Design review of a minibinder against an Acidobacteriota DUF1579 protein

The starting design was a 70-residue minibinder modelled with its second strand lying along the β-sheet of the target, a DUF1579 domain-containing protein from an Acidobacteriota bacterium. All structures and changes in binding described here were computed, and none was measured in a laboratory.

Target sequence: MNSTRARICRFLCLILVLGVCTQGSGQQDTANAPLRLLDHLAGKWAMTGTLGGKPTTHDVEAEWILNREYLHLHEVSRKKKANGAPVYEAIVFIGWDPKAQQFACLWLDSTEAWDFTAHGIMRGKPIGTSIPLVFTVSPSEAFHTTFIYQENNKTWRLLIEDVTNGKSNRFADVRLTPLL

Starting design: MKYYENVKSVRVELPSDSAEDINKAYAEAKALVRADERFKDIKDDDFLAYLSYDDGEQYVDIEVEEEVEE

Predicted structure:
């Protein structure tokens, strides 16, 4: 009598527990301000501005993946190579590390084949509504990539500073505006 | 043509990358912006806050911009 009902109850309890754990509790926690900040980055964006001194337009789509543990960004240049491939493409994973109380980011892009020391894990602690992501290349060089949320118009600014010999030099200054 | 003009920049020394020092430097940088009468009522959402380096020292910078039409 009870074996079929016990299996159904077990499936329903498992589904409800997973649903409640992944969906129901994440919305109200003020201690999760970093996760709420990341949530504002989810969506589709036009990225415009300058990169390496050149006018740039990229499309960005960001979505939560892996049980909302990471925000996945796919960034694609509108400019294409002769073979039809984008001039620039990136796949970026951003998460919040609650043990270290900092953001962590893996930025994979089409500018280097494989260099996990140069474009690997970036880390940083929040500054207001800014997500600074710092990657140390060597004792004398680091990259600072900062996502800055502007709630009044629901846009993001992305700044990239090349820090060489203790001095920041602006490499990128782009804006993310919602795609219509 | 629209462009953006930097109308205020402030810089506060950051002695370490601890959350406590970052929050203190950020709070001080916000206060410096608001000490300017033009920005006494500016919203936090208008701050472009980031880390920077100059002369081997680390800082929390805040920039404020305005959209300009010409």
């Amino acid at each position: 009598m009870n074996s079929t009902r016990a299996r159904i109850c077990r499936f329903l309890c498992l589904i409800l527990v997973l649903g409640v754990c992944t969906q129901g509790s994440g919305q109200q926690d003020t201690a999760n301000a970093p996760l709420r900040l990341l949530d504002h980055l989810a969506g589709k964006w036009a990225m415009t501005g300058t990169l390496g001194g050149k006018p740039t337009t990229h499309d960005v789509e960001a979505e939560w993946i892996l049980n909302r543990e990471y925000l996945h960004l796919h960034e694609v240049s509108r400019k294409k190579k002769a073979n039809g491939a984008p001039v620039y493409e990136a796949i970026v994973f951003i998460g919040w590390d609650p043990k270290a109380q900092q953001f962590a980011c893996l930025w994979l892009d089409s500018t280097e084949a494989w260099d996990f020391t140069a474009h690997g894990i970036m880390r940083g602690k929040p500054i207001g509504t800014s997500i600074p992501l710092v990657f140390t290349v060597s004792p004398s060089e680091a990259f600072h990539t900062t996502f800055i949320y502007q709630e009044n118009n629901k846009t993001w600014r992305l700044l990239i500073e090349d820090v060489t010999n203790g001095k920041s030099n602006r490499f990128a200054d782009v804006r993310l505006t919602p795609l219509l | 043509m629209k462009y953006y003009e930097n109308v205020k920049s402030v810089r506060v020394e950051l002695p370490s990358d601890s959350a406590e020092d970052i929050n203190k430097a950020y709070a001080e940088a916000k206060a410096l912006v608001r000490a300017d009468e033009r920005f006494k009522d500016i919203k936090d959402d208008d701050f472009l806050a980031y880390l920077s380096y100059d002369d081997g020292e680390q800082y929390v910078d805040i920039e404020v911009e305005e959209e300009v039409e010409e």

Along that strand, the binder's Leu48, Tyr50 and Tyr53 rested on the target's sheet, while backbone hydrogen bonds tied the strand and the following turn to the target's Ser130, Gly166 and Ser168. The binder's first helix brought Ile22 and Tyr26 against the target loop running from Lys125 to Gly128. On its third strand, Glu63 and Glu65 formed salt bridges with the target's Arg157, Arg170 and Arg175. This design was the first lead, and each variant was built on and compared with the current lead.

1. The variant with glutamate in place of Tyr4 should, by prediction, bind the target about as well as the current lead. Tyr4, on the binder's first strand, had lain against the target's Arg175. Glutamate might have paired with that arginine, but it made no lasting contact with the target. The tyrosine's contact therefore seemed to contribute little, and the starting design remained the lead.

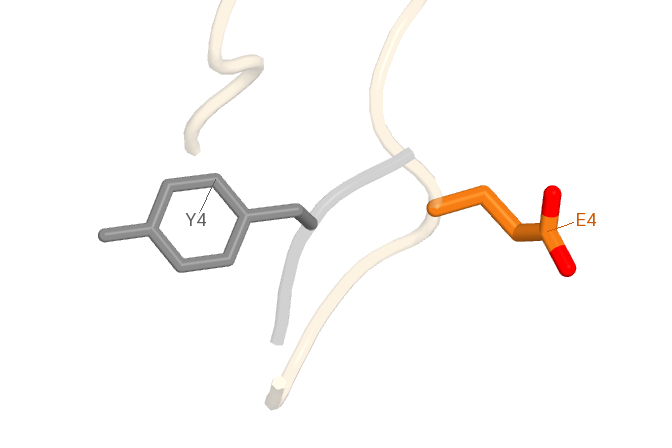
Glutamate in place of Tyr4, with the old binder overlaid on the new pose and no target residue near enough to draw; in the close-ups, old side chains are gray, new ones orange and target residues blue. Here and below, any dashes link polar atoms that lie close in one sampled model; a bond that most other predictions lack is treated as absent in the text.

2. The binder bearing tryptophan in place of Ala19 was predicted to perform like the current lead. Ala19, in the first helix, had only grazed the target's Lys125, whereas the large indole ring reached Gln101, Lys125 and Pro126. The binder gained packing against the target's Ile127, Pro132 and Ile148, but its Tyr50 lost contact with Thr146 and its hydrogen bond to Arg170, and its Tyr53 lost a backbone bond to Ser168. These gains and losses may have cancelled out. The change was not kept.

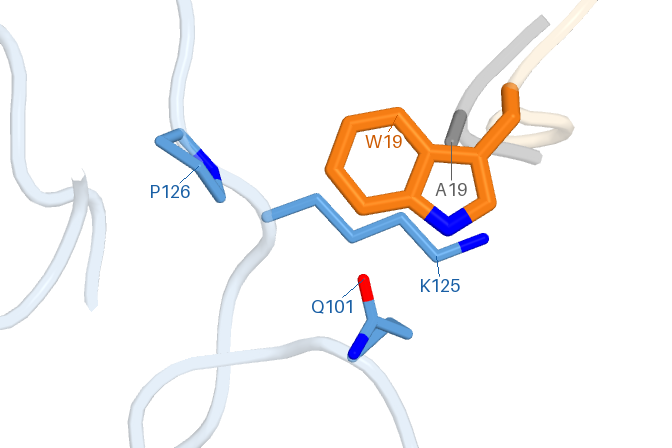
Tryptophan in place of Ala19, with the target's Gln101, Lys125 and Pro126.

3. Glutamate in place of both Asp17 and Tyr26 gave a large loss in predicted affinity. Asp17, in a binder loop, had made a backbone hydrogen bond to the target's Lys125, and Tyr26 in the helix had covered Ile127 and Gly128. Both glutamates only brushed those partners. The binder's Ile22 also came away from Lys125, and scattered new contacts elsewhere did not compensate. Replacing an aromatic ring with a charge beside a nonpolar patch was a plausible cause, but neither change was tested alone. Both were dropped.

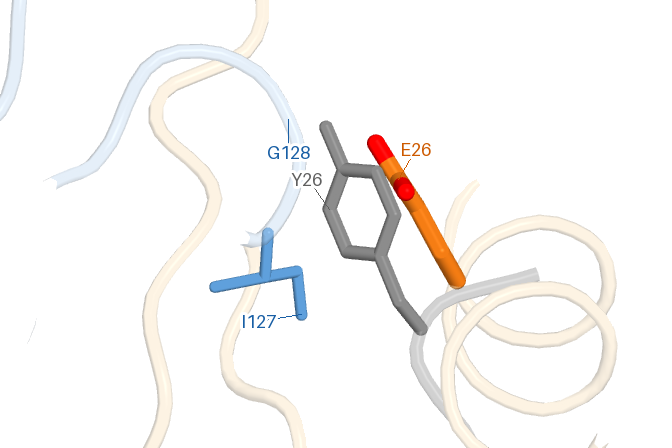
Glutamate in place of Tyr26, with the target's Ile127 and Gly128.

4. The variant with valine in place of Tyr53 should bind more tightly than the current lead, according to the model. On the second strand, the tyrosine had touched the target's His144, Val163 and Gly166. Valine gave up His144 but kept the other two, along with the backbone bonds to Ser168. Nearby, the binder's Leu51 gained contact with the target's Pro132, while its Asp54 lost a backbone bond to Gly166. Valine is β-branched and favors strand geometry, so it may have supported the pairing and let the strand sit more snugly. This variant became the current lead.

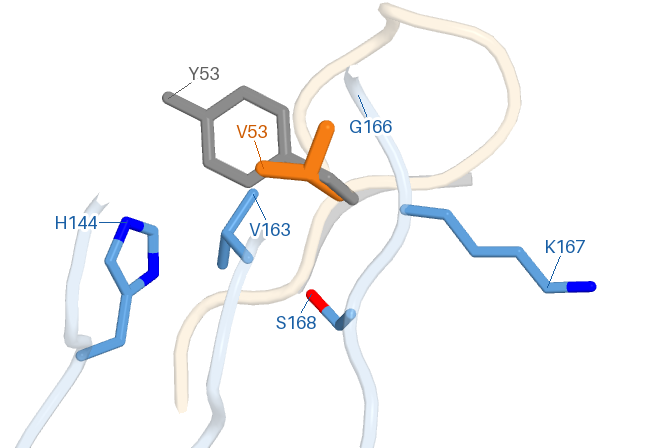
Valine in place of Tyr53, with the target's His144, Val163, Gly166, Lys167 and Ser168.

5. The binder bearing glutamine in place of Tyr50 was predicted to underperform the current lead by a wide margin. Tyr50, in the middle of the second strand, had rested on the target's Thr146 and Leu159 and hydrogen-bonded to Arg170. Glutamine still reached the first two but made no bond to the arginine, and the binder's Asp45 lost contacts with the target loop at Glu151 and Asn152. A flexible, polar amide was probably a poor substitute for a broad aromatic ring on this largely nonpolar surface. Tyr50 stayed.

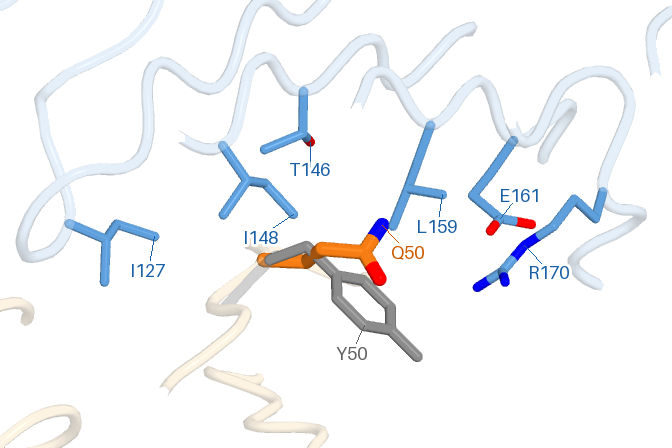
Glutamine in place of Tyr50, with the target's Ile127, Thr146, Ile148, Leu159, Glu161 and Arg170.

6. Arginine in place of Ala19 brought a loss in computed affinity. Despite its length, the arginine only skimmed the target's Gln101 and Lys125, adding little to the alanine's faint contact. The binder's Asp45 also lost its bond to the backbone of the target's Glu151. Since tryptophan had been tolerated here, size was an unlikely explanation, and a positive charge close to Lys125 seemed the more probable one. The lead was unchanged.

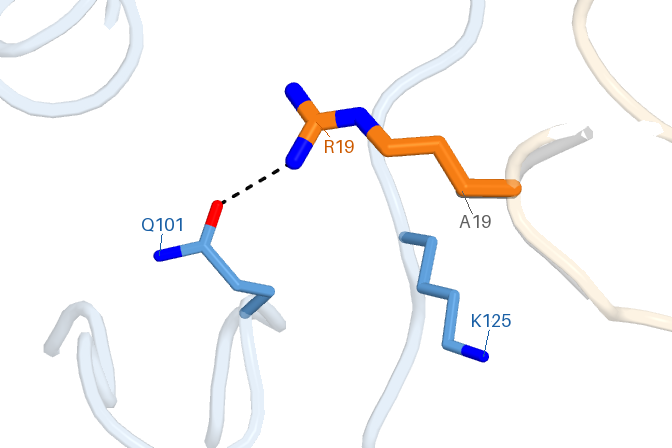
Arginine in place of Ala19, with the target's Gln101 and Lys125.

7. With valine in place of Leu48, the variant should bind about as well as the current lead in the model. Leu48, on the second strand, had touched the target's Ile148, Gln150 and Arg157, and the shorter valine kept all but Gln150. The binder's Glu63 gained a salt bridge to Arg157 and its Glu65 a hydrogen bond to Gln150, while its Asp45 again lost contacts with Glu151 and Asn152. A smaller hydrophobic side chain apparently sufficed here, and losing those Asp45 contacts did not necessarily carry a penalty. The change was not adopted.

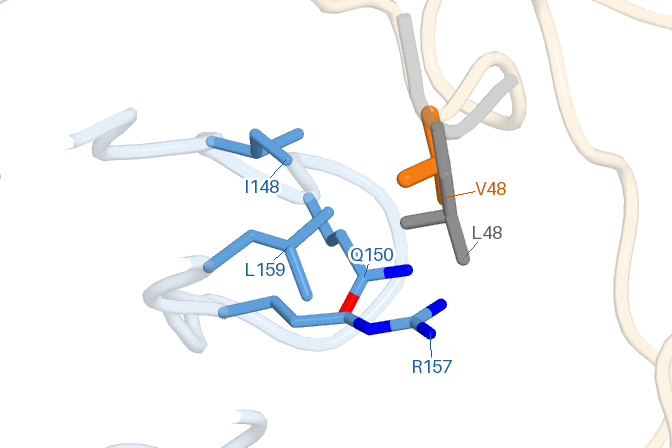
Valine in place of Leu48, with the target's Ile148, Gln150, Arg157 and Leu159.

8. The binder bearing isoleucine in place of Ala49 was predicted to fall far short of the current lead. This second-strand position kept its backbone hydrogen bond to the target's Ser130, and the isoleucine added packing against Ile127. The only contacts lost were the bonds from the binder's Asp45 to the target's backbone, which the previous variant had shed without harm. The contacts thus did not explain the drop, although a branched side chain may have been too bulky so close to the target. Ala49 was retained.

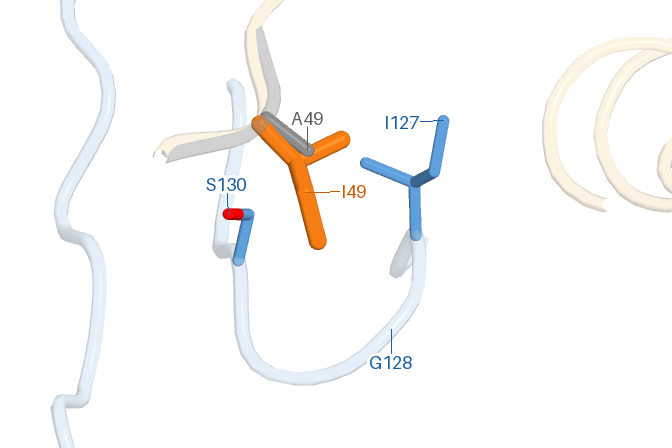
Isoleucine in place of Ala49, with the target's Ile127, Gly128 and Ser130.

9. Arginine in place of Leu51 lowered the predicted affinity. Leu51 had extended from the second strand onto the target's Ile127 and Pro132, and arginine kept only Ile127. The binder's Leu48 also lost contact with the target's Gln150, and its Asp45 lost a bond to Glu151. The long aliphatic stem of arginine could perhaps stand in for part of the leucine, but its charged tip was likely ill suited to this hydrophobic patch. The change was discarded.

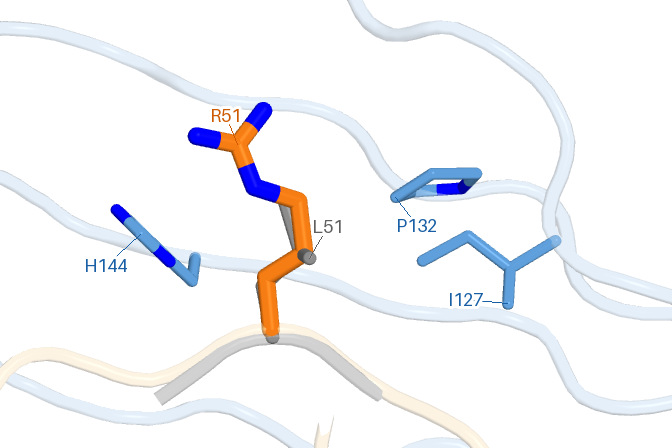
Arginine in place of Leu51, with the target's Ile127, Pro132 and His144.

10. The variant with glutamine in place of Glu65 should bind much less tightly than the current lead, the model indicated. From the third strand, Glu65 had formed salt bridges with both Arg157 and Arg175 of the target. Glutamine, nearly the same shape but uncharged, made only a hydrogen bond to Arg175. The binder's Glu63 picked up a salt bridge to Arg157 without rescuing the result, and its Asp45 lost contacts once more. So conservative a change pointed to the negative charge itself as the important feature. Glu65 stayed.

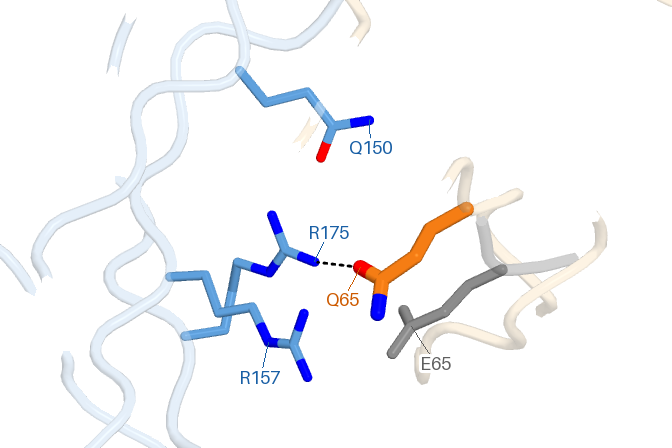
Glutamine in place of Glu65, with the target's Gln150, Arg157 and Arg175.

11. The binder bearing aspartate in place of Ile22 was predicted to do far worse than the current lead. Ile22, in the first helix, had rested against the target's Lys125 and Ile127. The variant could not be placed on the target with confidence, so its contacts could not be interpreted. A short, charged side chain presumably removed hydrophobic packing on Ile127, and it may also have unsettled the helix. The lead kept its isoleucine.

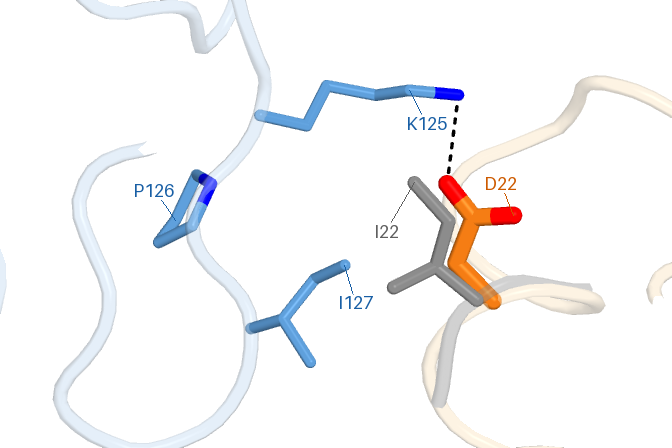
Aspartate in place of Ile22, with the target's Lys125, Pro126 and Ile127.

12. Phenylalanine in place of Tyr50 produced a gain in predicted affinity. The ring stayed on the target's Thr146 and Leu159 and also touched Glu161, while the hydrogen bond to Arg170 disappeared with the hydroxyl. Glutamine had lost that same bond and fared much worse, which suggested that the ring was what this site needed. The hydroxyl may have cost more to strip of water than its bond repaid. This variant became the current lead, carrying Phe50 and Val53.

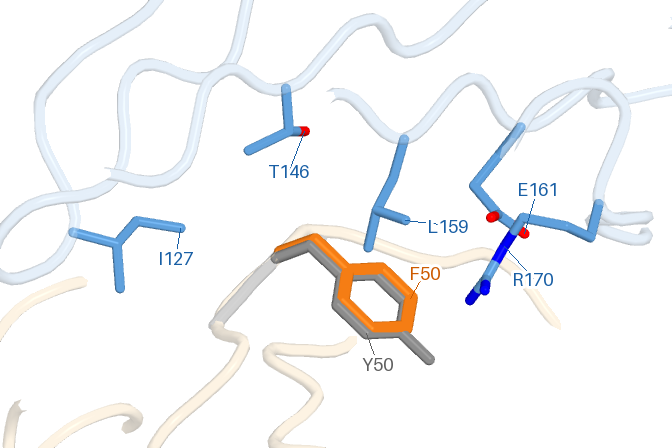
Phenylalanine in place of Tyr50, with the target's Ile127, Thr146, Leu159, Glu161 and Arg170.

13. The variant with lysine in place of Ser9 should, by prediction, bind as well as the current lead. Neither residue made a persistent contact with the target from this position on the first strand. The added length and charge probably lay too far from the interface to matter, and the change was not carried forward.

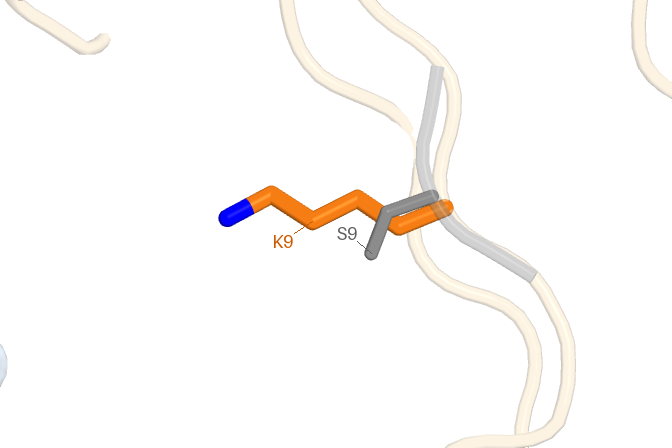
Lysine in place of Ser9, with no target residue near enough to draw.

14. The binder bearing histidine in place of Leu51 was predicted to underperform the current lead severely. Histidine left both of the leucine's partners on the target, Ile127 and Pro132, and instead lay against His144 and hydrogen-bonded to it. The binder's Val60 gained contact with Ile127, but the new interactions did not offset the loss. As with arginine, a polar side chain appeared unable to replace leucine on this nonpolar patch. Leu51 was retained.

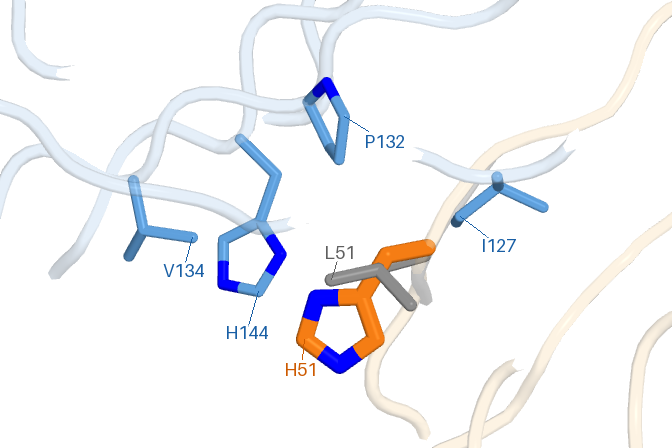
Histidine in place of Leu51, with the target's Ile127, Pro132, Val134 and His144.

15. Serine in place of Ala19, together with phenylalanine in place of Leu48, raised the computed affinity. Serine, like alanine, only grazed the target's Lys125. Phenylalanine lay on the target's Ile148 and Arg157 but no longer touched Gln150. The binder's Glu63 gained a salt bridge to Arg157, its Asp45 was no longer close to the like charge of Glu151, and its Phe50 lost contact with Glu161. An aromatic ring can pack well against both isoleucine and arginine, which may have helped, but the gain could not be assigned to either change alone. Both were carried forward.

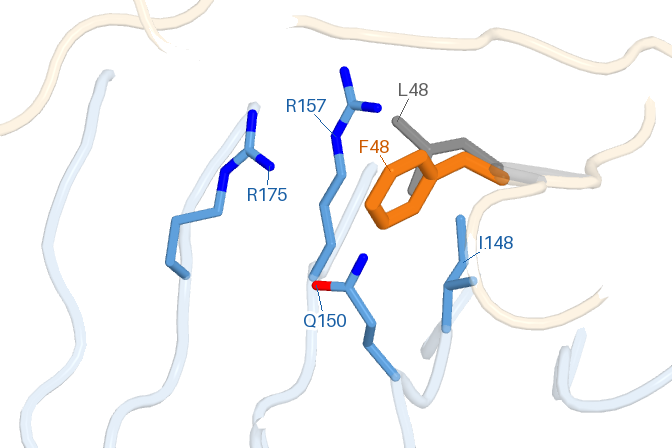
Phenylalanine in place of Leu48, with the target's Ile148, Gln150, Arg157 and Arg175.

That variant was the best design overall. It differed from the start by Ser19, Phe48, Phe50 and Val53, and it was predicted to bind far better, with a confidently modelled interface.

Final design: MKYYENVKSVRVELPSDSSEDINKAYAEAKALVRADERFKDIKDDDFFAFLSVDDGEQYVDIEVEEEVEE

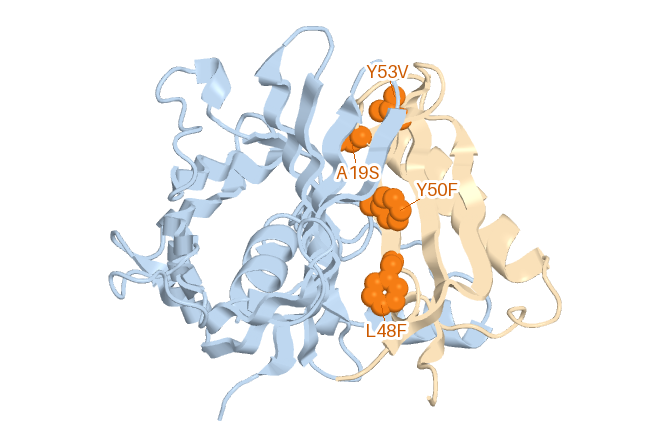
The whole final complex, with the target in pale blue, the binder in pale orange and the side chains that differ from the start as orange spheres.

For this target, the predictions favored a binder strand held by backbone bonds to Ser130 and Ser168 and lined with nonpolar side chains. Binder position 50 did best with phenylalanine over the target's Thr146 and Leu159, position 51 with leucine on Ile127 and Pro132, and position 53 with a compact valine beside Val163 and Gly166. Position 48 accepted hydrophobic residues of different sizes against Ile148 and Arg157, whereas position 49 preferred alanine to isoleucine. In the helix, the predictions supported keeping Ile22 on the target's Ile127 and, less certainly, Tyr26 beside it. They also favored a negative charge at binder position 65, facing the target's Arg157 and Arg175, with the untested Glu63 bridging to Arg157 and Arg170 alongside.

The changes to avoid, on these predictions, were polar or charged replacements at binder positions 22, 50 and 51, added bulk at 49, loss of the charge at 65, arginine at 19 near the target's Lys125, and the pair of glutamates at 17 and 26. Positions 4 and 9 each tolerated a charged replacement and appeared to carry little of the interface.